Target, a bacterial BMC domain-containing protein: MRNALGMVETMGNVGVVEASDAMVKAAEVTLVGKVNVGGGIVTTFIRGDVAAVKAATDAGAAAAERVGELRSVHVIPRPDAEIEKIVPHLNS

Starting design, a nanobody (VHH) of 115 residues: QVQLQESGGGLVQPGGSLRLSCAASGSIFPIILMGWYRQPPGKQREWVATIFINLGPFYADSVKGRFAISRDNAKNTVYLQMNDLKPEDTAVYYCNANTEEEGSWGQGTQVTVSS

Computed backbone of the complex, before any changes:
């Protein structure tokens, strides 16, 4: 699998909803997981081709920033194929 | 260009403990995730544990409660504390890291659990 992995870390329910909505509307990406780390901090994961993932994460970050809840953004354009074994575990 | 060096493998009796280390060097990009995989004799490589730059660890069901992964970002090093080791934990353990540019693998370190 050669799909890029994108992640946006936000704080609060509003930030999560705003970022997730913006990401799926901005490009052809799939939400593959959400991980709660406590204290209202959530990382949302997306997959798609590199350009789509970059566009989606930019849109998601902008949406989270408008509500003051963006914490971080990361993109792995060409993750190692073994990452596919981790993806099913990216929900909590 | 990320270079990974594993250490800490060896021979241990059942119920024993080992701590594996994986040091990363040579990358100008942040390492977004690091993890451990293992290949038991005659079997396919399987996932063990992963830790991300900004969130806590994930474990395969077979090692939950016995293994702990941790990360020292200042040293670009990941650790795997393996407790209550069992013969089925015998494998070559590989470190894997992914940056914004590429994924990379170490050469592996042998862990053998036998009486």
């Amino acid at each position: 699998m050669r799909n890029a992995l994108g992640m946006v870390e936000t704080m609060g329910n509003v930030g999560v909803v705003e970022a997730s909505d913006a990401m799926v509307k901005a490009a052809e990406v799939t939400l593959v997981g959400k991980v709660n780390v406590g204290g209202g901090i959530v990382t949302t994961f997306i997959r798609g081709d590199v350009a789509a993932v970059k566009a989606a994460t930019d849109a998601g970050a902008a949406a989270a920033e408008r509500v003051g809840e963006l914490r971080s953004v990361h993109v792995i354009p060409r993750p190692d194929a073994e990452i596919e074994k981790i993806v099913p575990h990216l929900n909590s | 260009q990320v270079q990974l060096q594993e250490s800490g493998g060896g021979l241990v009796q059942p119920g024993g403990s080992l701590r594996l280390s994986c040091a990363a060097s040579g990358s100008i990009f942040p390492i977004i995730l690091m993890g451990w995989y293992r290949q038991p004799p005659g079997k396919q490589r399987e996932w063990v544990a992963t830790i991300f730059i900004n969130l806590g660890p994930f474990y395969a069901d077979s090692v939950k409660g016995r293994f702990a992964i941790s990360r020292d970002n200042a040293k670009n090093t990941v650790y795997l504390q393996m407790n209550d080791l069992k013969p089925e934990d015998t494998a070559v353990y590989y470190c894997n890291a992914n940056t914004e540019e590429e994924g990379s693998w170490g050469q592996g370190t042998q862990v053998t659990v036998s009486s």

The site combined a strand surface, a loop and a helical stretch of the target. With each chain numbered sequentially, not by an antibody scheme, the strands supplied residues such as Met7, Glu9, Val35, Phe45, His74 and Ile76, the loop ran from Pro77 to Asp80, and the helical part spanned Glu82 to Leu90. The binder's CDR1 and CDR2 lay mainly on the strands and helical part, while CDR3 met the loop. Its framework also took part, with Tyr37, Arg45, Trp47 and Trp105 set against the target from Asp80 to His89.

All structures and binding outcomes here were predictions, with no affinity measurements behind them. Each trial was built on the best design so far, called the template, and compared with it.

Trial 1, F52V/E100P, ranked far worse than the starting design. The binder's Phe52, in CDR2, had rested on the target's Met7, Phe45 and Leu90, whereas Glu100 in CDR3 had only grazed the target's Val75 and Pro77. The variant could not be placed reliably, so its new contacts were unknown. Valine may have been too short to cover the hydrophobic patch, and proline may have constrained CDR3, but the trial could not separate the two effects. Neither edit was kept.

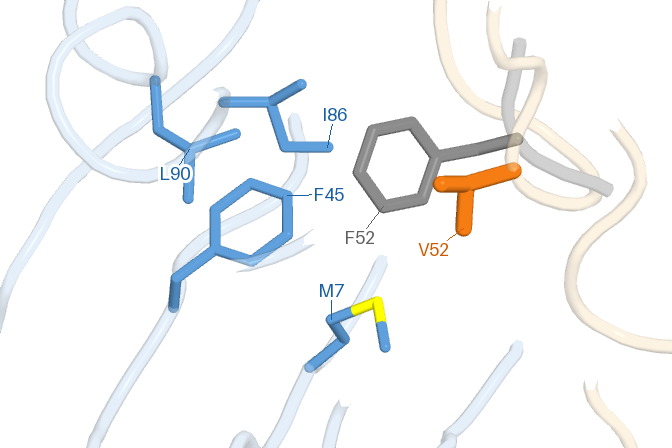
F52V is shown near the target's Met7, Phe45, Ile86 and Leu90, with the old side chain in gray, the new one in orange and target residues in blue. Each close-up shows one of several predicted models, with close polar atoms joined by dashes; the discussion ignores those that don't recur across predictions.

Trial 2, P30I, scored far above the template. Neither proline nor isoleucine at this CDR1 position held a steady contact with the target, and the differences appeared elsewhere. The binder's Glu100 gained a hydrogen bond to the target's His74, and its Glu101 formed a salt bridge and a backbone-to-backbone hydrogen bond with the target's Arg78. Meanwhile, the binder's Leu33 eased away from the target's Ile76 and Ile83, and its Ile53 from His74. Removing proline's backbone restriction may have let the loops settle differently, though the contacts did not establish this. P30I was carried forward.

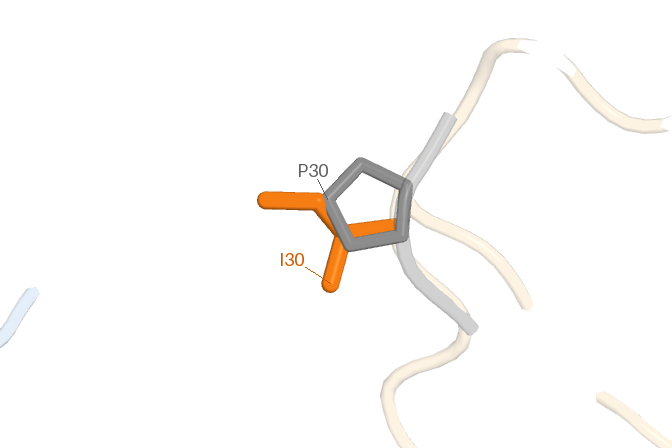
P30I is shown with no target residue close enough to be drawn.

In trial 3, L33F/F58N, the modelled interaction got much weaker. In the template, the binder's Leu33 lay at the fringe of the target's Ile76, Ile83 and Ile86, while its Phe58 packed against the target's Val35, His89 and Leu90. No dependable pose emerged for the variant. A rigid ring at position 33 might have been hard to accommodate, and a small polar amide at 58 would have offered little to a largely nonpolar surface. Either could have contributed, and the template stayed as it was.

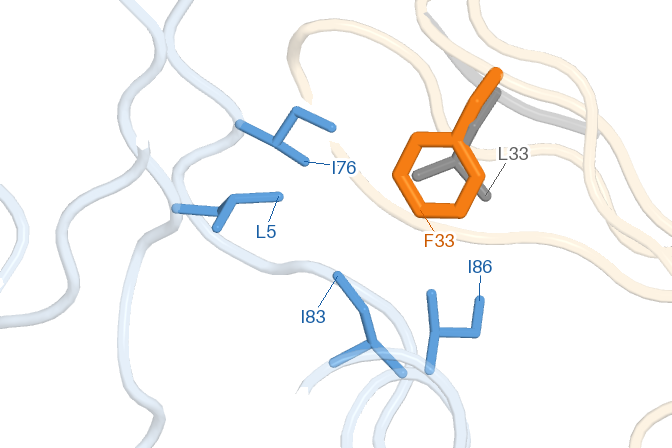
L33F is shown with the target's Leu5, Ile76, Ile83 and Ile86.

Trial 4, G56L, ranked better. Gly56 in the binder's CDR2 had no side chain and no lasting contact, but leucine reached the target's Val35, Thr43 and Phe45. The binder's neighboring Leu55 gave up its contacts with Val35 and Phe45, so this was partly a handover. Elsewhere, the binder's Phe52 reached the target's Leu5, Ile53 returned to His74, and Asn54 gained a hydrogen bond to Thr43, although the binder's Ile32 lost the target's Met7. Leucine at 56 seemed to seat CDR2 more closely on the nonpolar strand surface. The edit joined P30I in the template.

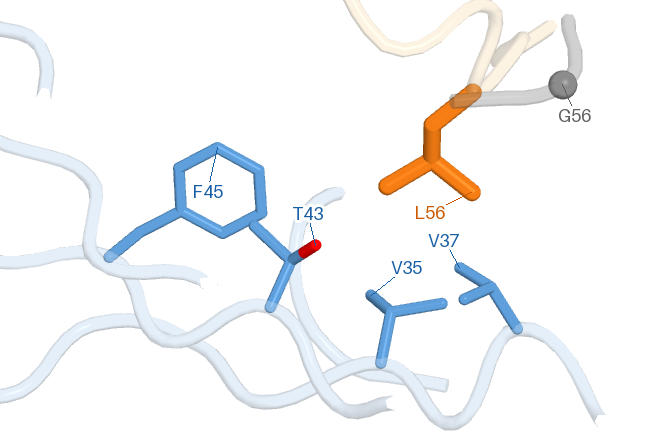
G56L is shown beside the target's Val35, Val37, Thr43 and Phe45.

With I53Y/Y59S, trial 5 scored below the template. The binder's Ile53 had packed against the target's His74, but the larger tyrosine only brushed it. At binder position 59, tyrosine's faint contact with the target's His89 disappeared with serine. Poorer packing at His74 was a plausible cause, though the loss of Tyr59 could also have mattered, including within the nanobody itself. Both edits were dropped.

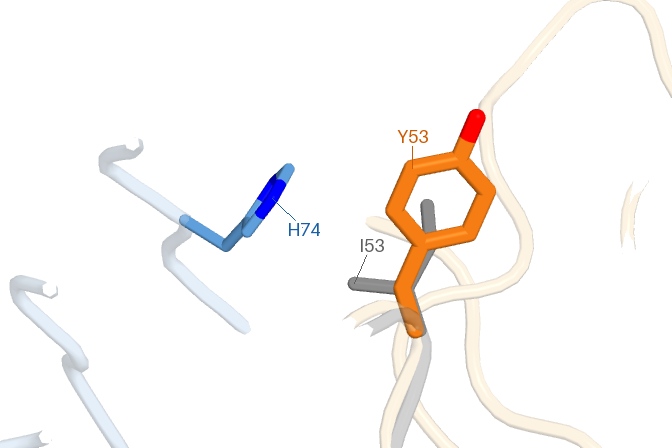
I53Y is shown next to the target's His74.

Trial 6, I53V, left the ranking about level. Valine at binder position 53 lay against the target's His74 just as isoleucine had. Both side chains are nonpolar and branch at the beta carbon, and isoleucine's extra carbon apparently added little here. The template retained Ile53.

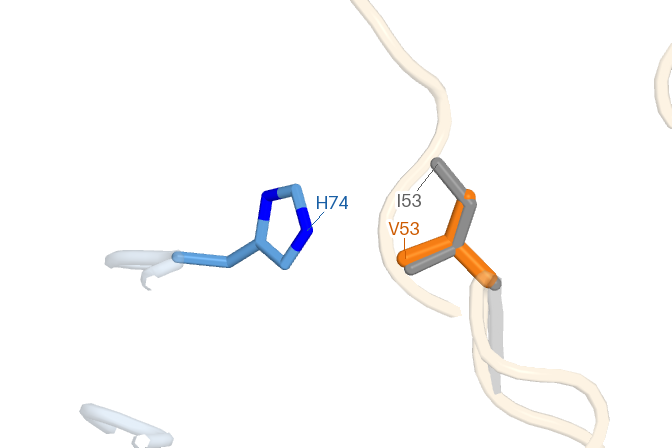
I53V is shown alongside the target's His74.

Trial 7, I32T/I53G, ranked far worse. The binder's Ile32 had covered the target's His74 and Ile76, and its Ile53 had met His74 as well. The variant yielded no trustworthy pose. Threonine made one position smaller and more polar, while glycine removed the other side chain and loosened the backbone. Together they probably stripped away the nonpolar cover of His74, but their separate shares were unknown. The template was unchanged.

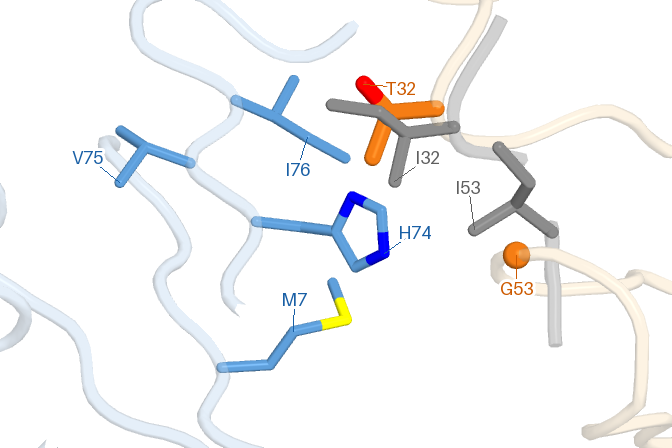
I32T and I53G are shown with the target's Met7, His74, Val75 and Ile76.

The modelled interaction got stronger in trial 8, I53V/N98E. Valine again preserved the binder's contact with the target's His74. In CDR3, Asn98 had packed on the target's Ile76 and hydrogen-bonded to the backbone of Asp80. Glutamate kept both interactions and extended the packing to the target's Pro79 and Ile83, while the binder's Ile30 now reached His74. Because I53V alone had been neutral on this same template, N98E was the likelier source of the gain. Its longer side chain appeared to offset the drawback of placing a negative charge near the target's Asp80. Both edits entered the template.

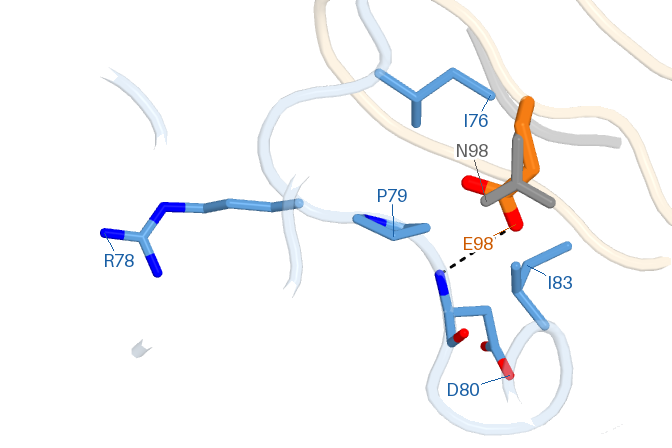
N98E is shown among the target's Ile76, Arg78, Pro79, Asp80 and Ile83.

Trial 9, L33F, scored far below the new template. The binder's Leu33 was by then packing on the target's Ile76 and Ile83 again, and phenylalanine touched the same residues. The losses fell in CDR2, where the binder's Phe52, Val53 and Leu56 parted from the target's Leu5, His74 and Thr43, respectively. This suggested that the bulkier ring kept its local contacts by nudging the rest of the binder out of place. It also showed that L33F could be harmful without F58N, its partner in trial 3. Leu33 was retained.

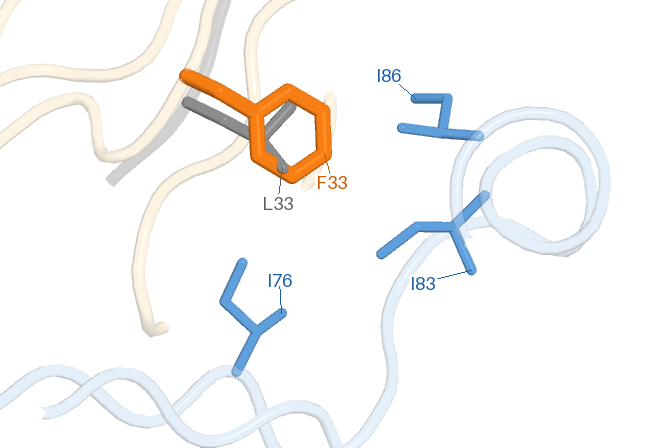
L33F is shown against the target's Ile76, Ile83 and Ile86.

Trial 10, L33R, ranked far worse as well. Where the binder's leucine had nestled against the target's Ile76 and Ile83, arginine introduced a long, charged side chain, and the complex could not be modelled with confidence. Burying that charge among isoleucines would be expected to be costly. Taken with the phenylalanine result, this pointed to a spot suited to a nonpolar residue of modest size. The edit was discarded.

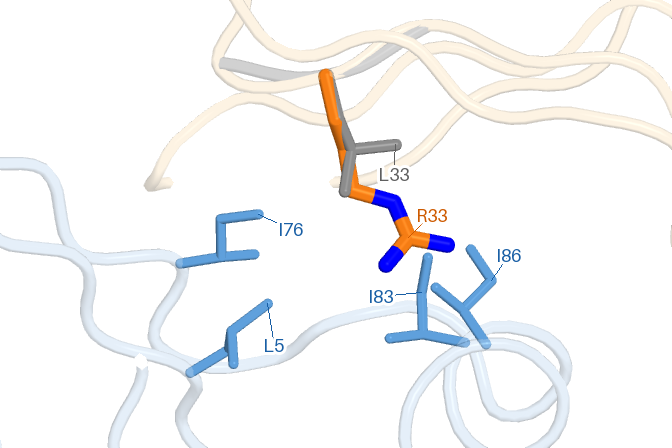
L33R is shown near the target's Leu5, Ile76, Ile83 and Ile86, with the variant laid onto the earlier design's pose.

For N54S/N96T, in trial 11, the modelled interaction got weaker. The binder's Asn54 had hydrogen-bonded to the target's Glu9 and Thr43 and also packed against Glu9. Serine kept only the hydrogen bond to Glu9. The binder's Asn96 had lightly touched the target's Asp80 and Ile83, and threonine made no steady contact there. Next to these edits, the binder's Leu56 lost the target's Thr43 and its Glu98 lost Ile83. With both CDR2 and CDR3 giving up contacts, the decline could not be assigned to one edit. Neither was adopted.

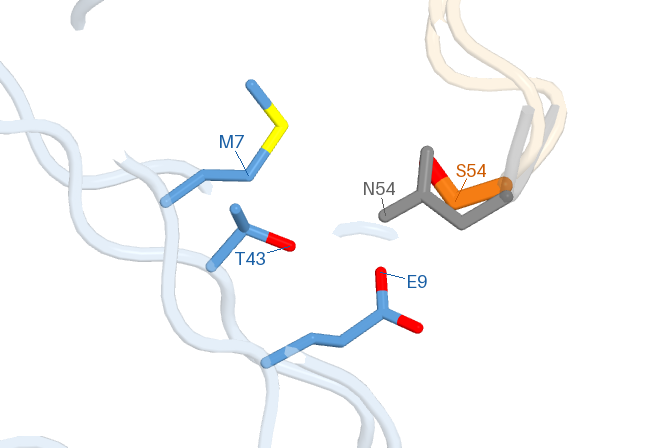
N54S is shown with the target's Met7, Glu9 and Thr43.

Trial 12, L56A/F58L, ranked worse. In the template, the binder's Leu56 spread over the target's Val35, Val37, Thr43 and Phe45, and its Phe58 spanned Val35, Phe45, His89 and Leu90. Alanine only skimmed the two valines, and leucine at 58 only skimmed His89 and Leu90. The binder's Phe52 also lost the target's Leu5, and Glu98 lost Pro79. Both replacements were still nonpolar, so reach and shape seemed to matter on this broad surface, though neither edit was tested alone. The template kept Leu56 and Phe58.

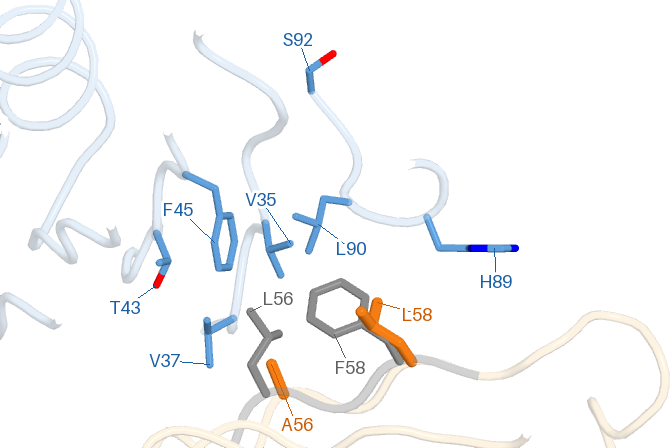
F58L and L56A are shown with the target's Val35, Val37, Thr43, Phe45, His89, Leu90 and Ser92.

Trial 13, N54L, scored far below the template. Leucine at binder position 54 packed against the target's Glu9 and Thr43 but could not make asparagine's hydrogen bonds to them. The binder's Phe58 also slipped off the target's Phe45, and Glu98 off Pro79. A likely explanation was that leucine pressed a purely hydrocarbon group against the carboxylate of Glu9, hindering its hydration while offering no polar partner. Asn54 stayed.

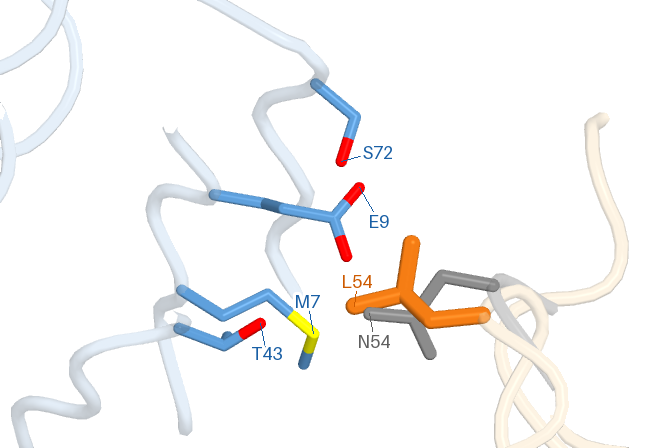
N54L is shown beside the target's Met7, Glu9, Thr43 and Ser72.

In trial 14, F52E, the modelled interaction got far weaker. The binder's Phe52 had occupied a hydrophobic patch formed by the target's Leu5, Met7, Phe45 and Leu90, and with glutamate no credible pose was found. The edit traded a broad aromatic surface for a charge that those residues could not compensate. Together with trial 1, it was consistent with a need for a large nonpolar side chain, although only this trial isolated the position. Phe52 was kept.

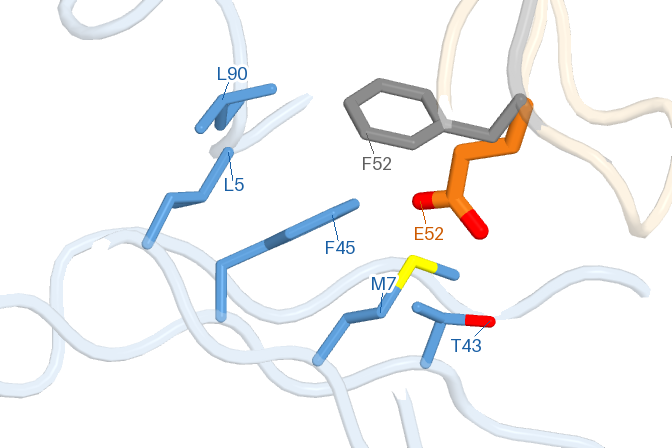
F52E is shown near the target's Leu5, Met7, Thr43, Phe45 and Leu90, with the variant laid onto the earlier design's pose.

Trial 15, T99I, ranked far worse. Thr99 in the binder's CDR3 had made only glancing contact with the target's Ile76 and Pro77, and isoleucine had no stable contact at all. The binder's Leu56 lost the target's Val37, and Glu98 lost Pro79. These small shifts did not account for so large a drop. Threonine may have helped shape CDR3, but that remained a guess. The edit was not carried forward.

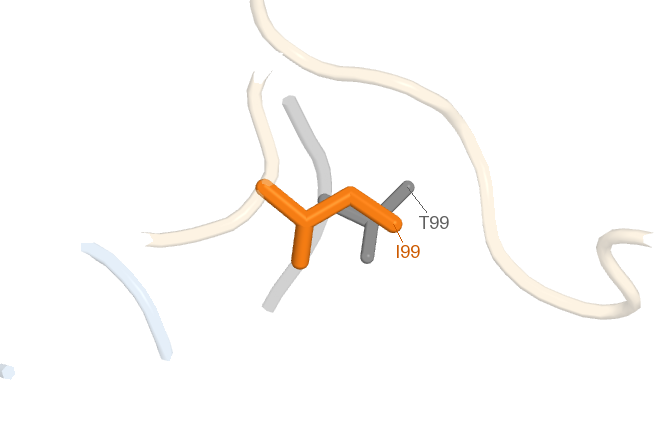
T99I is shown with the old binder laid onto the new pose and no target residue near enough to be drawn.

Trial 16, N54T, scored about the same as the template. Threonine at binder position 54 still packed against the target's Glu9, but the hydrogen bonds to Glu9 and Thr43 were gone, and the binder's Leu56 lost the target's Val37. Those hydrogen bonds were therefore not essential to the ranking, and their loss alone was unlikely to explain the result with leucine. A compact polar side chain that still packed against Glu9 fitted the variants better: asparagine and threonine met that description, leucine was nonpolar, and serine, tested only with N96T, lost the packing. The template kept Asn54.

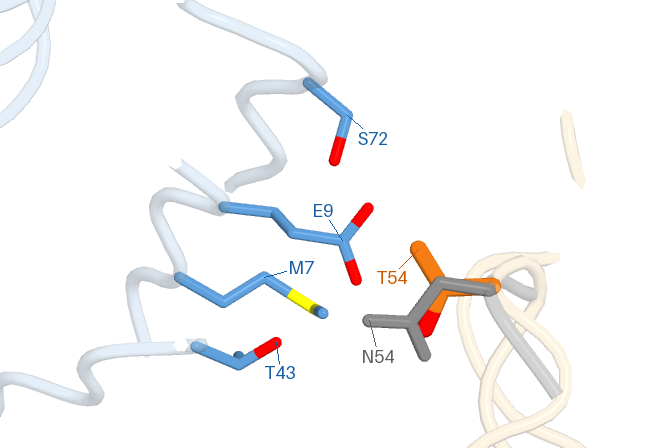
N54T is shown next to the target's Met7, Glu9, Thr43 and Ser72.

The best design overall came from trial 8. It carried P30I/I53V/G56L/N98E, ranked far better than the start and had a confidently predicted interface.

Final design: QVQLQESGGGLVQPGGSLRLSCAASGSIFIIILMGWYRQPPGKQREWVATIFVNLLPFYADSVKGRFAISRDNAKNTVYLQMNDLKPEDTAVYYCNAETEEEGSWGQGTQVTVSS

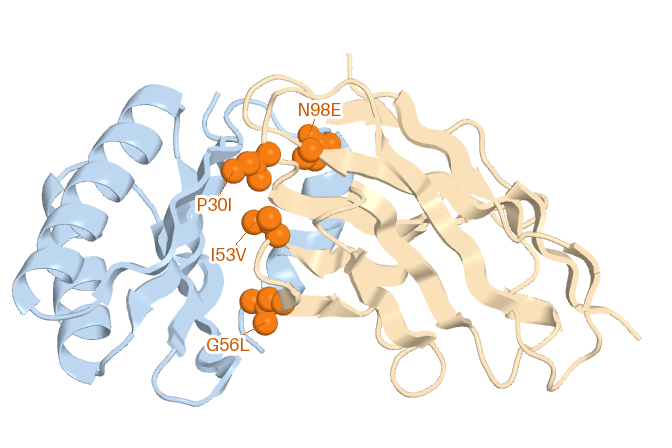
The whole final complex is shown with the target in pale blue, the binder in pale orange and the side chains that differ from the start as orange spheres.

For this target, the predictions favored broad nonpolar coverage from CDR2. The binder's Phe52 filled the patch at the target's Leu5, Met7, Phe45 and Leu90, its Leu56 covered Val35, Val37, Thr43 and Phe45, and its Phe58 bridged the strands to His89 and Leu90. Around the target's His74, Ile76 and Ile83, they favored aliphatic binder residues: isoleucine at 30 and 32, leucine at 33, and valine or isoleucine at 53. The support for Ile32 and Phe58 came only from paired edits.

At the polar edges, the predictions favored asparagine or threonine at binder position 54, beside the target's Glu9, and glutamate at 98, long enough to reach the target's Pro79 and Ile83 while bonding to the Asp80 backbone. The binder's Tyr37, Arg45, Trp47, Thr50 and Trp105 met the target from Asp80 to His89, including a salt bridge from Arg45 to Glu82, but were never varied. The changes to avoid in the binder, by these predictions, were charge at 33 or 52, an aromatic ring at 33, leucine at 54, isoleucine at 99, and trimming side chains in pairs over the hydrophobic surface or His74.